# A Minibinder Against an HK97 gp10 Family Phage Protein, Edit by Edit

The target was an HK97 gp10 family phage protein from *Pseudomonas*, possibly one domain of it: MSIFNEVMQTHDQAQQALKARRADEAAKKTAEIELFVSKVELGFSAVVIPLFEEFVRDAAAYGFAAKLGEYNRKPDNHYISLRIIPIKGSSFGTDASVDSVFAIKAVIATQKVSYLSYFDQRPGIHNGVTSAEYGWQSLNRDQIEKQLKDFLTRSVKSRV

The starting binder was a 90-residue minibinder: GVQLIVPLGDNNADAASVQAAINREVRRLARRDPRVTPDSVVIRRFEENGELSLRISLAGVIDPRQVERIIEENLDAEEREAFREELRRQ

Computed backbone of the complex, before any changes:
């Protein structure tokens, strides 16, 4: 074997090792993302949706305008929301600024779950938004109930 | 003043994200410039035929390009394209 061939064999082996390492890293990242998405789907279907349905039913029975949004699975994120108008006898209209909205957004790229609340505050309704970010493990009954309690409390207070 | 329109389809989560990001920026500006108040940026939400949009009114003290950047950072690719299309119409 020539000196030239010996050097080029070493170079080719190094390039192959680098390619294999990058493939392994990509496979691990893909598996992490697939696990996150699987956990989010389970958390949304088993915990969030049933609790959101109950909340919306209770709000409607009390006399609030209330609506559950659809679970959307976009490539960049999964999300679901609910909305109410915390005034007895209310109905939804084109001016959605009066709505109170609770939304959960699972961002696939960061593997984080954002909890977002909007409520009409007078004055300064544009400042009545809160947000918090956690891992997928936050999609549990105790956490969702706590978030919904805080949301309702703030929502009814925003109307005084 | 300048008005920005942010079309969001049914994405109430991104609507809230945009509002939260703008709120944080207004607070930051208000600490440095007493002319900036919570009313310097007014955000209204509109829904028509299931389509949500934000209409954002900016006082003259607010740099519209800075608000546009914040909006785009909080939108997905489809929403950014729709927002940029609205900007061209204005």

The structures and the direction of every binding change were predicted by computer, and no measurement has confirmed them.

## The site

The target offered a largely basic, strand-rich surface. Lys67, Lys74, Arg83 and Lys105 supplied positive charge, Tyr79 and Tyr118 aromatic faces, and Val101, Leu116 and Val129 greasy patches. Nearby loops carried Asp95, Gln121, Pro123, Gly124 and His126.

In the starting model, the binder met this surface with its first helix, its second strand and the region around the start of its third helix. Binder Asp14 formed a salt bridge with the target's Lys105, Glu47 with Arg83, Arg44 with Asp95, and Asp76 and Glu78 with Lys74. Binder Arg45 paired backbone to backbone with the target's Ala96 and Ser97. In each round below, edits were made to the template, meaning the best design so far.

## Round 1: Serine in place of Asp39

Binder Asp39 sat in a loop, in only faint contact with the target's Gly124 and His126. The edit exchanged its charged side chain for a small polar one.

Computed binding went down sharply, and the template stayed as it was. Ser39 had no steady target contact, the binder's pose shifted, and Arg45 lost its contact with the target's Ser97. Contacts as faint as those of Asp39 do not explain so large a drop.

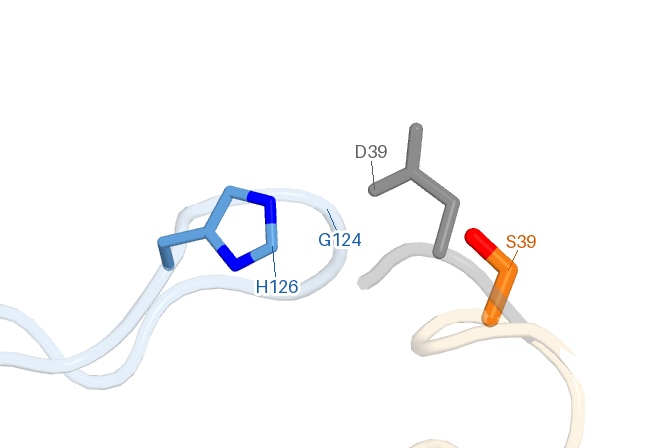
Close-up of serine in place of Asp39, with the old side chain in gray, the new one in orange, and the target's Gly124 and His126 in blue. Throughout, dashed lines are the polar contacts of just the one model drawn; a bond that most other predictions lack is treated as absent in the text.

## Round 2: Glutamate in place of Asp14

Asp14, on the binder's first helix, held a salt bridge with the target's Lys105. Glutamate kept the negative charge but made the side chain longer.

The edit was predicted to diminish binding, so Asp14 remained. Glu14 made only weak contact with the target's Asn77 and Lys105. Farther away, binder Glu79 gained a salt bridge with the target's Lys74, while binder Asp76 lost its own and lay near the target's Asp76, a like charge. Probably the longer acid fitted this spot less well, even with its charge unchanged.

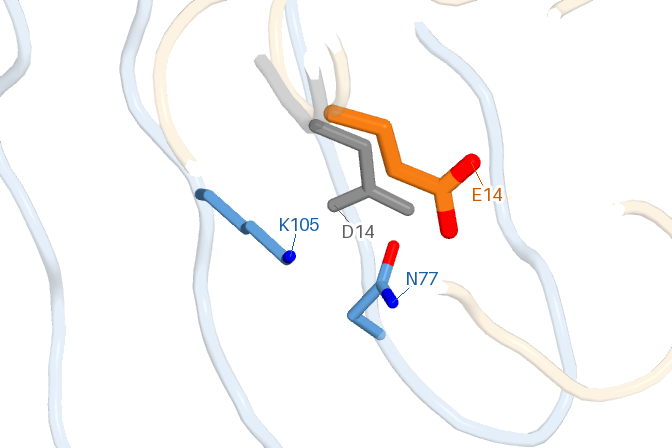
Close-up of glutamate in place of Asp14, with the target's Asn77 and Lys105.

## Round 3: Lysine, leucine and glycine in place of Arg24, Ile43 and Arg45

Arg24, on the first helix, and Ile43, on the second strand, lightly touched the target's Ser131 and Ser97. Arg45, also on that strand, did far more: besides its backbone pairing with Ala96 and Ser97, it lay against both residues and Tyr118.

Together the edits were computed to be strongly unfavorable, and none was kept. The model gave no reliable placement for the new residues. The first two edits were conservative, whereas glycine removed a whole side chain, so Arg45 is the likelier culprit, though the round could not isolate it.

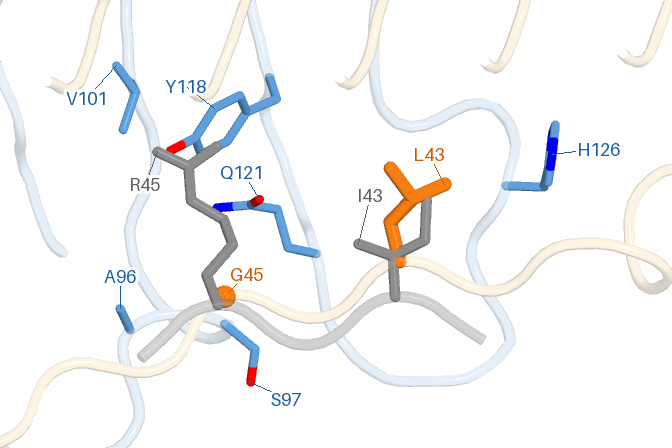
Close-up of glycine in place of Arg45 and leucine in place of Ile43, with the target's Ala96, Ser97, Val101, Tyr118, Gln121 and His126.

## Round 4: Asparagine, asparagine and isoleucine in place of Asp14, Asp39 and Glu79

Asp14 again brought its salt bridge to the target's Lys105. Asp39 brushed Gly124 and His126, and Glu79, on the third helix, brushed Lys74.

Predicted affinity decreased greatly, and the template was unchanged. The new side chains could not be positioned with confidence. Every edit removed a negative charge, two of them beside target lysines, which may have weakened the attraction; their separate shares are unknown.

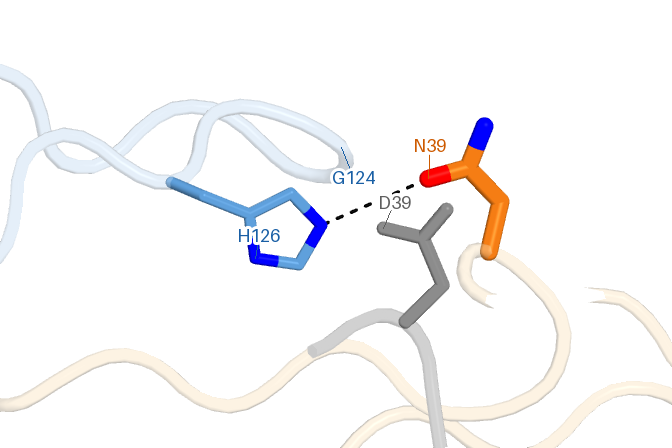
Close-up of asparagine in place of Asp39, with the target's Gly124 and His126.

## Round 5: Glutamine in place of Glu47

Glu47, on the second strand, formed a salt bridge with the target's Arg83 and a backbone-to-backbone hydrogen bond with Thr94. Glutamine was similar in size but uncharged.

The predicted effect was close to neutral, and Glu47 was retained. Gln47 still lay against Arg83 and kept the backbone bond to Thr94. Binder Ala15 gained contact with the target's Tyr118, while binder Asp10 came near Glu70, a like charge. The preserved size and backbone bond may have cushioned the loss of charge.

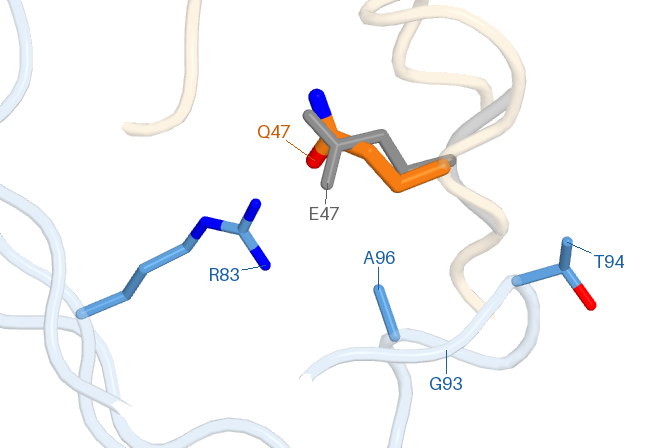
Close-up of glutamine in place of Glu47, with the target's Arg83, Gly93, Thr94 and Ala96.

## Round 6: Tryptophan in place of Arg45

This edit tested Arg45 alone. The long, charged side chain, lying along the target's Ala96, Ser97 and Tyr118, gave way to a bulky aromatic one.

Computed binding fell by a large margin, and Arg45 stayed. No dependable position emerged for Trp45. An aromatic partner for Tyr118 might seem attractive, but tryptophan is rigid and uncharged where arginine is flexible and charged, and that probably suited the site poorly.

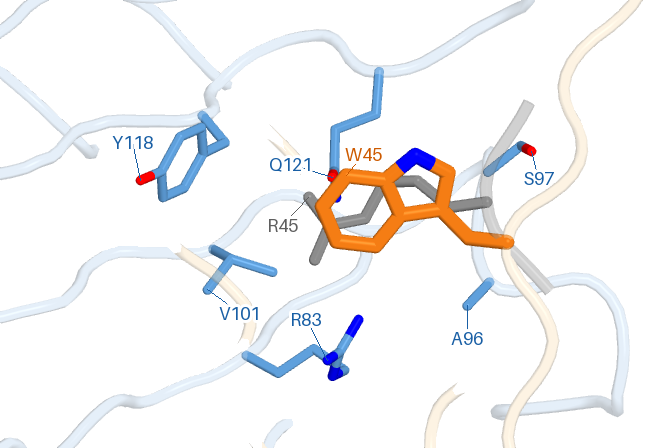
Close-up of tryptophan in place of Arg45, with the target's Arg83, Ala96, Ser97, Val101, Tyr118 and Gln121.

## Round 7: Leucine in place of Ala20

Ala20, on the first helix, rested its small side chain against the target's Val129. Leucine offered a larger greasy surface.

The edit was predicted to boost binding, and Leu20 entered the template. It still touched Val129, while neighboring Gln19 gained a hydrogen bond to the target's Gln121; Arg45 lost its contact with Ser97. The likely reason is that more nonpolar surface suited the greasy valine.

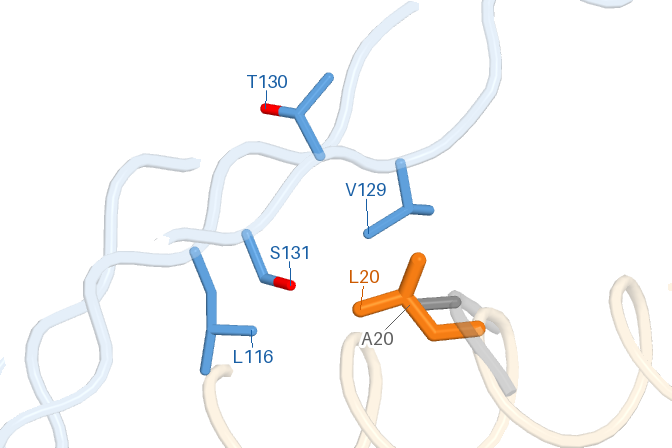
Close-up of leucine in place of Ala20, with the target's Leu116, Val129, Thr130 and Ser131.

## Round 8: Glutamate, histidine and threonine in place of Ala13, Asp39 and Glu47

In the new template, Ala13 lay against the target's Lys105 and Asp39 lightly touched His126. Glu47 kept its salt bridge with Arg83 and its backbone bond to Thr94.

The combination was computed to be highly unfavorable and was dropped. None of the three new residues had a trustworthy placement. Losing the charge at position 47 is unlikely to be the whole reason, since glutamine there had cost little; the three effects remain tangled.

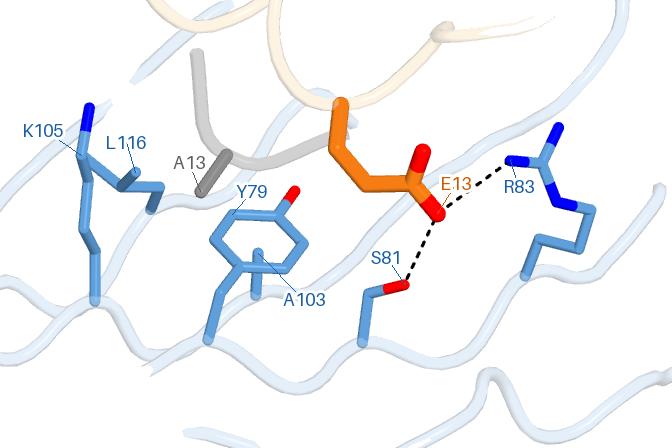
Close-up of glutamate in place of Ala13, with the target's Tyr79, Ser81, Arg83, Ala103, Lys105 and Leu116.

## Round 9: Aspartate, valine and isoleucine in place of Asn11, Ala13 and Leu20

Asn11, in the loop before the first helix, touched the target's Tyr79. Ala13 met Lys105, and Leu20 met Val129.

Predicted affinity dropped steeply, so the template held. The model could not settle the edited residues. Isoleucine matches leucine in size and polarity, so a loss of greasy character at position 20 is an unlikely cause, but no single edit can be blamed.

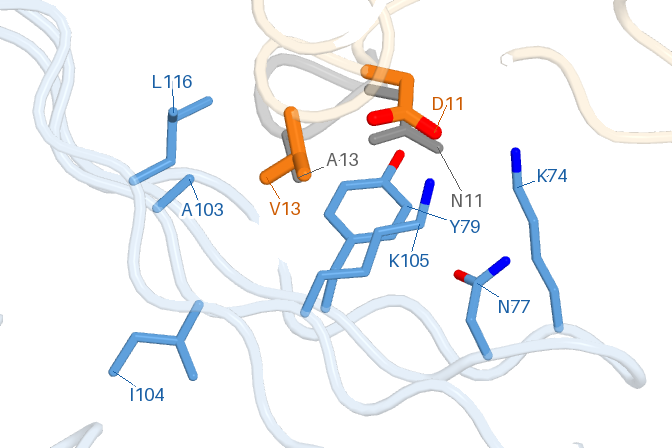
Close-up of valine in place of Ala13 and aspartate in place of Asn11, with the target's Lys74, Asn77, Tyr79, Ala103, Ile104, Lys105 and Leu116.

## Round 10: Valine in place of Glu48

Glu48, on the second strand, lay against the target's Thr94. Valine replaced its charge with a shorter, greasy side chain.

The predicted effect was positive, and Val48 joined Leu20 in the template. Yet Val48 touched Thr94 more weakly than Glu48 had. Arg45 regained its contact with Ser97, which may have helped, but the contacts do not clearly account for the gain.

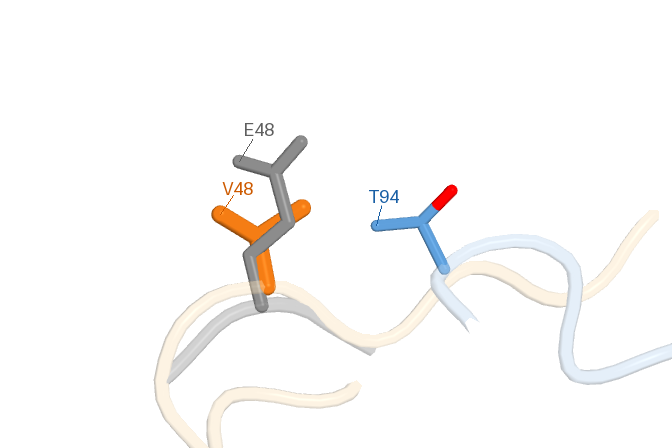
Close-up of valine in place of Glu48, with the target's Thr94.

## Round 11: Aspartate, glutamate and alanine in place of Asn12, Ser17 and Pro64

Asn12, on the first helix, hydrogen-bonded to the target's Ser81 and Tyr118 and touched Val101. Ser17, farther along, hydrogen-bonded to Lys105. Pro64, on the second helix, had no steady target contact.

Computed binding went up, and all three edits were carried forward. Asp12 kept its bond to Ser81 and gained a salt bridge with Arg83. Glu17 formed one with Lys105 and also touched Leu116. Ala64 remained without steady contact. Elsewhere, Glu47 added a salt bridge with Lys67. New acids facing basic residues offer a likely reason, though the edits were not tested separately.

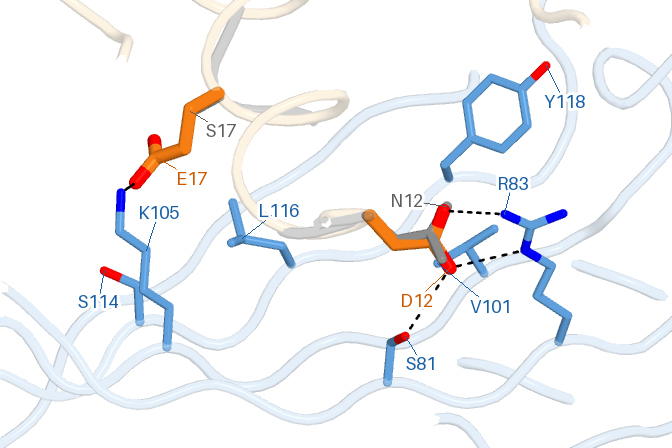
Close-up of aspartate in place of Asn12 and glutamate in place of Ser17, with the target's Ser81, Arg83, Val101, Lys105, Ser114, Leu116 and Tyr118.

## Round 12: Asparagine, arginine and alanine in place of Ala13, Glu17 and Glu78

Ala13 and Glu17 both met the target's Lys105, the latter through a salt bridge. Glu78, on the third helix, held a salt bridge with Lys74.

The set was predicted to diminish binding severely, and the template kept its residues. No firm placement was available for the replacements. Arginine at 17 would probably have repelled Lys105, and alanine at 78 could not hold Lys74, but their shares cannot be separated.

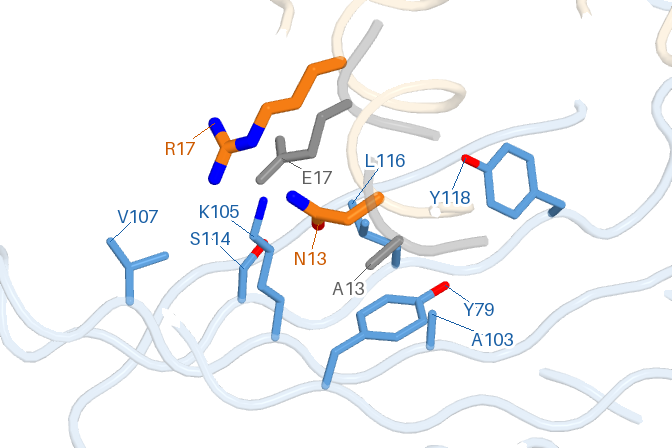
Close-up of asparagine in place of Ala13 and arginine in place of Glu17, with the target's Tyr79, Ala103, Lys105, Val107, Ser114, Leu116 and Tyr118.

## Round 13: Threonine in place of Ala13

Here position 13 was edited alone. Ala13 touched the target's Lys105; threonine was larger and polar.

The edit was computed to be unfavorable, and Ala13 stayed. Thr13 actually touched more of the target: Tyr79, Ala103, Lys105 and Leu116. Meanwhile, Pro38 lost contact with Gly124, and Glu79 lost a salt bridge with Lys74. Perhaps the added bulk disturbed the fit elsewhere.

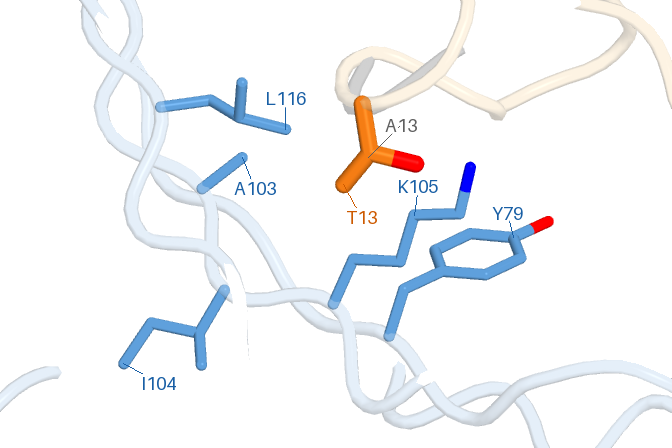
Close-up of threonine in place of Ala13, with the target's Tyr79, Ala103, Ile104, Lys105 and Leu116.

## Round 14: Glutamate, arginine and arginine in place of Asp12, Pro38 and Val42

Asp12 bonded to the target's Ser81 and Arg83. Pro38, in a loop, touched Gly124, and Val42, on the second strand, touched Pro123.

Predicted affinity decreased, and the edits were set aside. Glu12 kept the salt bridge with Arg83 but lost the hydrogen bond to Ser81. Arg38 met His126, Arg42 had no steady partner, and Arg45 moved near Arg83. Added positive charge on an already basic surface may have hurt, but the round isolated no cause.

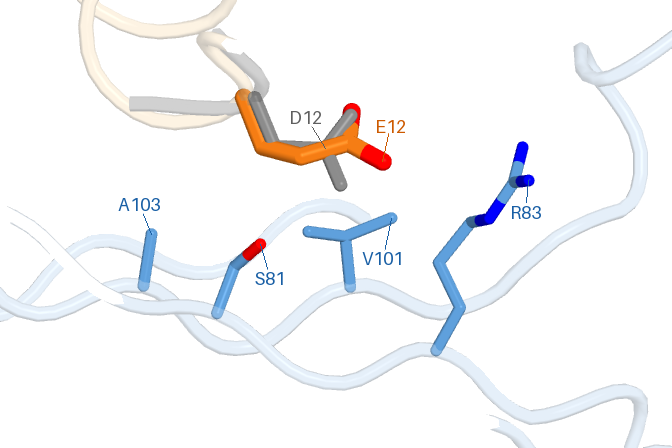
Close-up of glutamate in place of Asp12, with the target's Ser81, Arg83, Val101 and Ala103.

## Round 15: Alanine, serine and proline in place of Gln19, Asp39 and Ala64

Gln19, on the first helix, touched the target's Tyr118 and Val129 and hydrogen-bonded to Gln121. Asp39 grazed Pro123, and Ala64 had no steady contact.

Computed binding barely changed, and the template was left alone. Ala19 kept only a faint touch on Val129, while Ser39 and Pro64 had no steady contacts. The side chain of Arg45 gained hydrogen bonds to the backbone of Ser97 and Asp99, which may have offset the losses.

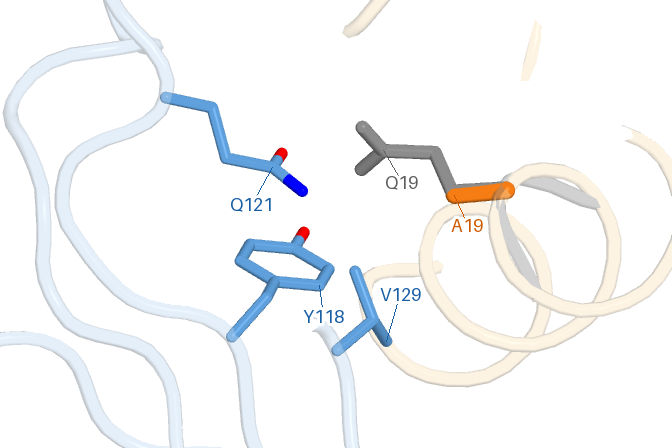
Close-up of alanine in place of Gln19, with the target's Tyr118, Gln121 and Val129.

## Round 16: Isoleucine in place of Ala13

Ala13 once more touched the target's Lys105. Isoleucine brought a much larger, greasy side chain.

The predicted effect was strongly negative, and Ala13 remained. Ile13 reached Ala103, Lys105 and Leu116, but Gln19 lost its bond to Gln121 and its contact with Val129, and Leu20 lost Thr130. As with threonine, extra bulk probably upset neighboring contacts.

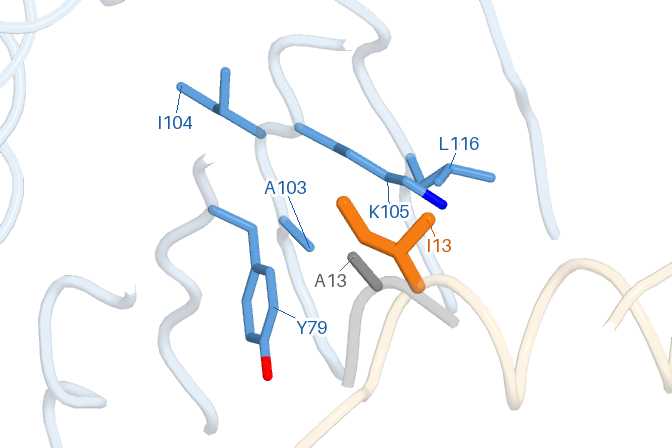
Close-up of isoleucine in place of Ala13, with the target's Tyr79, Ala103, Ile104, Lys105 and Leu116.

## The final design

The best design was the template from Round 11, carrying Asp12, Glu17, Leu20, Val48 and Ala64. Its binding was predicted to be far better than that of the starting binder: GVQLIVPLGDNDADAAEVQLAINREVRRLARRDPRVTPDSVVIRRFEVNGELSLRISLAGVIDARQVERIIEENLDAEEREAFREELRRQ

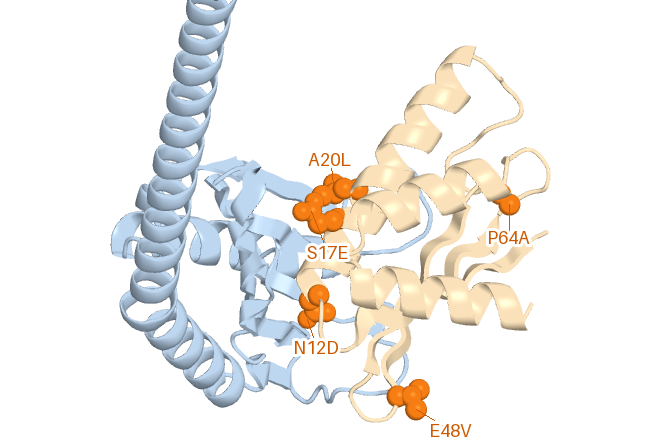
The whole final complex, with the target in pale blue, the binder in pale orange, and the side chains that differ from the start as orange spheres.

## What this target wants from a binder

The predictions favored acids opposite the target's basic residues. On the first helix, Asp12 faced Arg83, while Asp14 and Glu17 faced Lys105. Length mattered as well as charge: glutamate at 14 was unfavorable on its own, and glutamate at 12 appeared only in an unfavorable set. The gains from Asp12 and Glu17 came together, so their individual worth is unsettled. Glu47 tolerated glutamine, which suggests that its charge was helpful at most, not essential. Around the third helix, Asp76, Glu78 and Glu79 met Lys74, but edits there were tested only in groups.

Position 13 favored small alanine. Threonine and isoleucine each did worse alone, despite touching more of the target, and every set containing another replacement there also failed to improve. Position 20 favored leucine over alanine against Val129; isoleucine was tried only in an unfavorable group.

On the second strand, Arg45 deserved protection, since tryptophan alone was strongly unfavorable. Val48 was favorable for reasons the contacts leave unclear. Position 39 calls for caution: serine alone was very costly early on, yet nearly neutral with two other edits in a later template.

For this target, the predictions favor placing acids of the right length near its lysines and Arg83, a greasy side chain near Val129, and arginine beside Ala96, Ser97 and Tyr118. They advise against bulk at position 13 and give reason to doubt added positive charge facing the basic surface.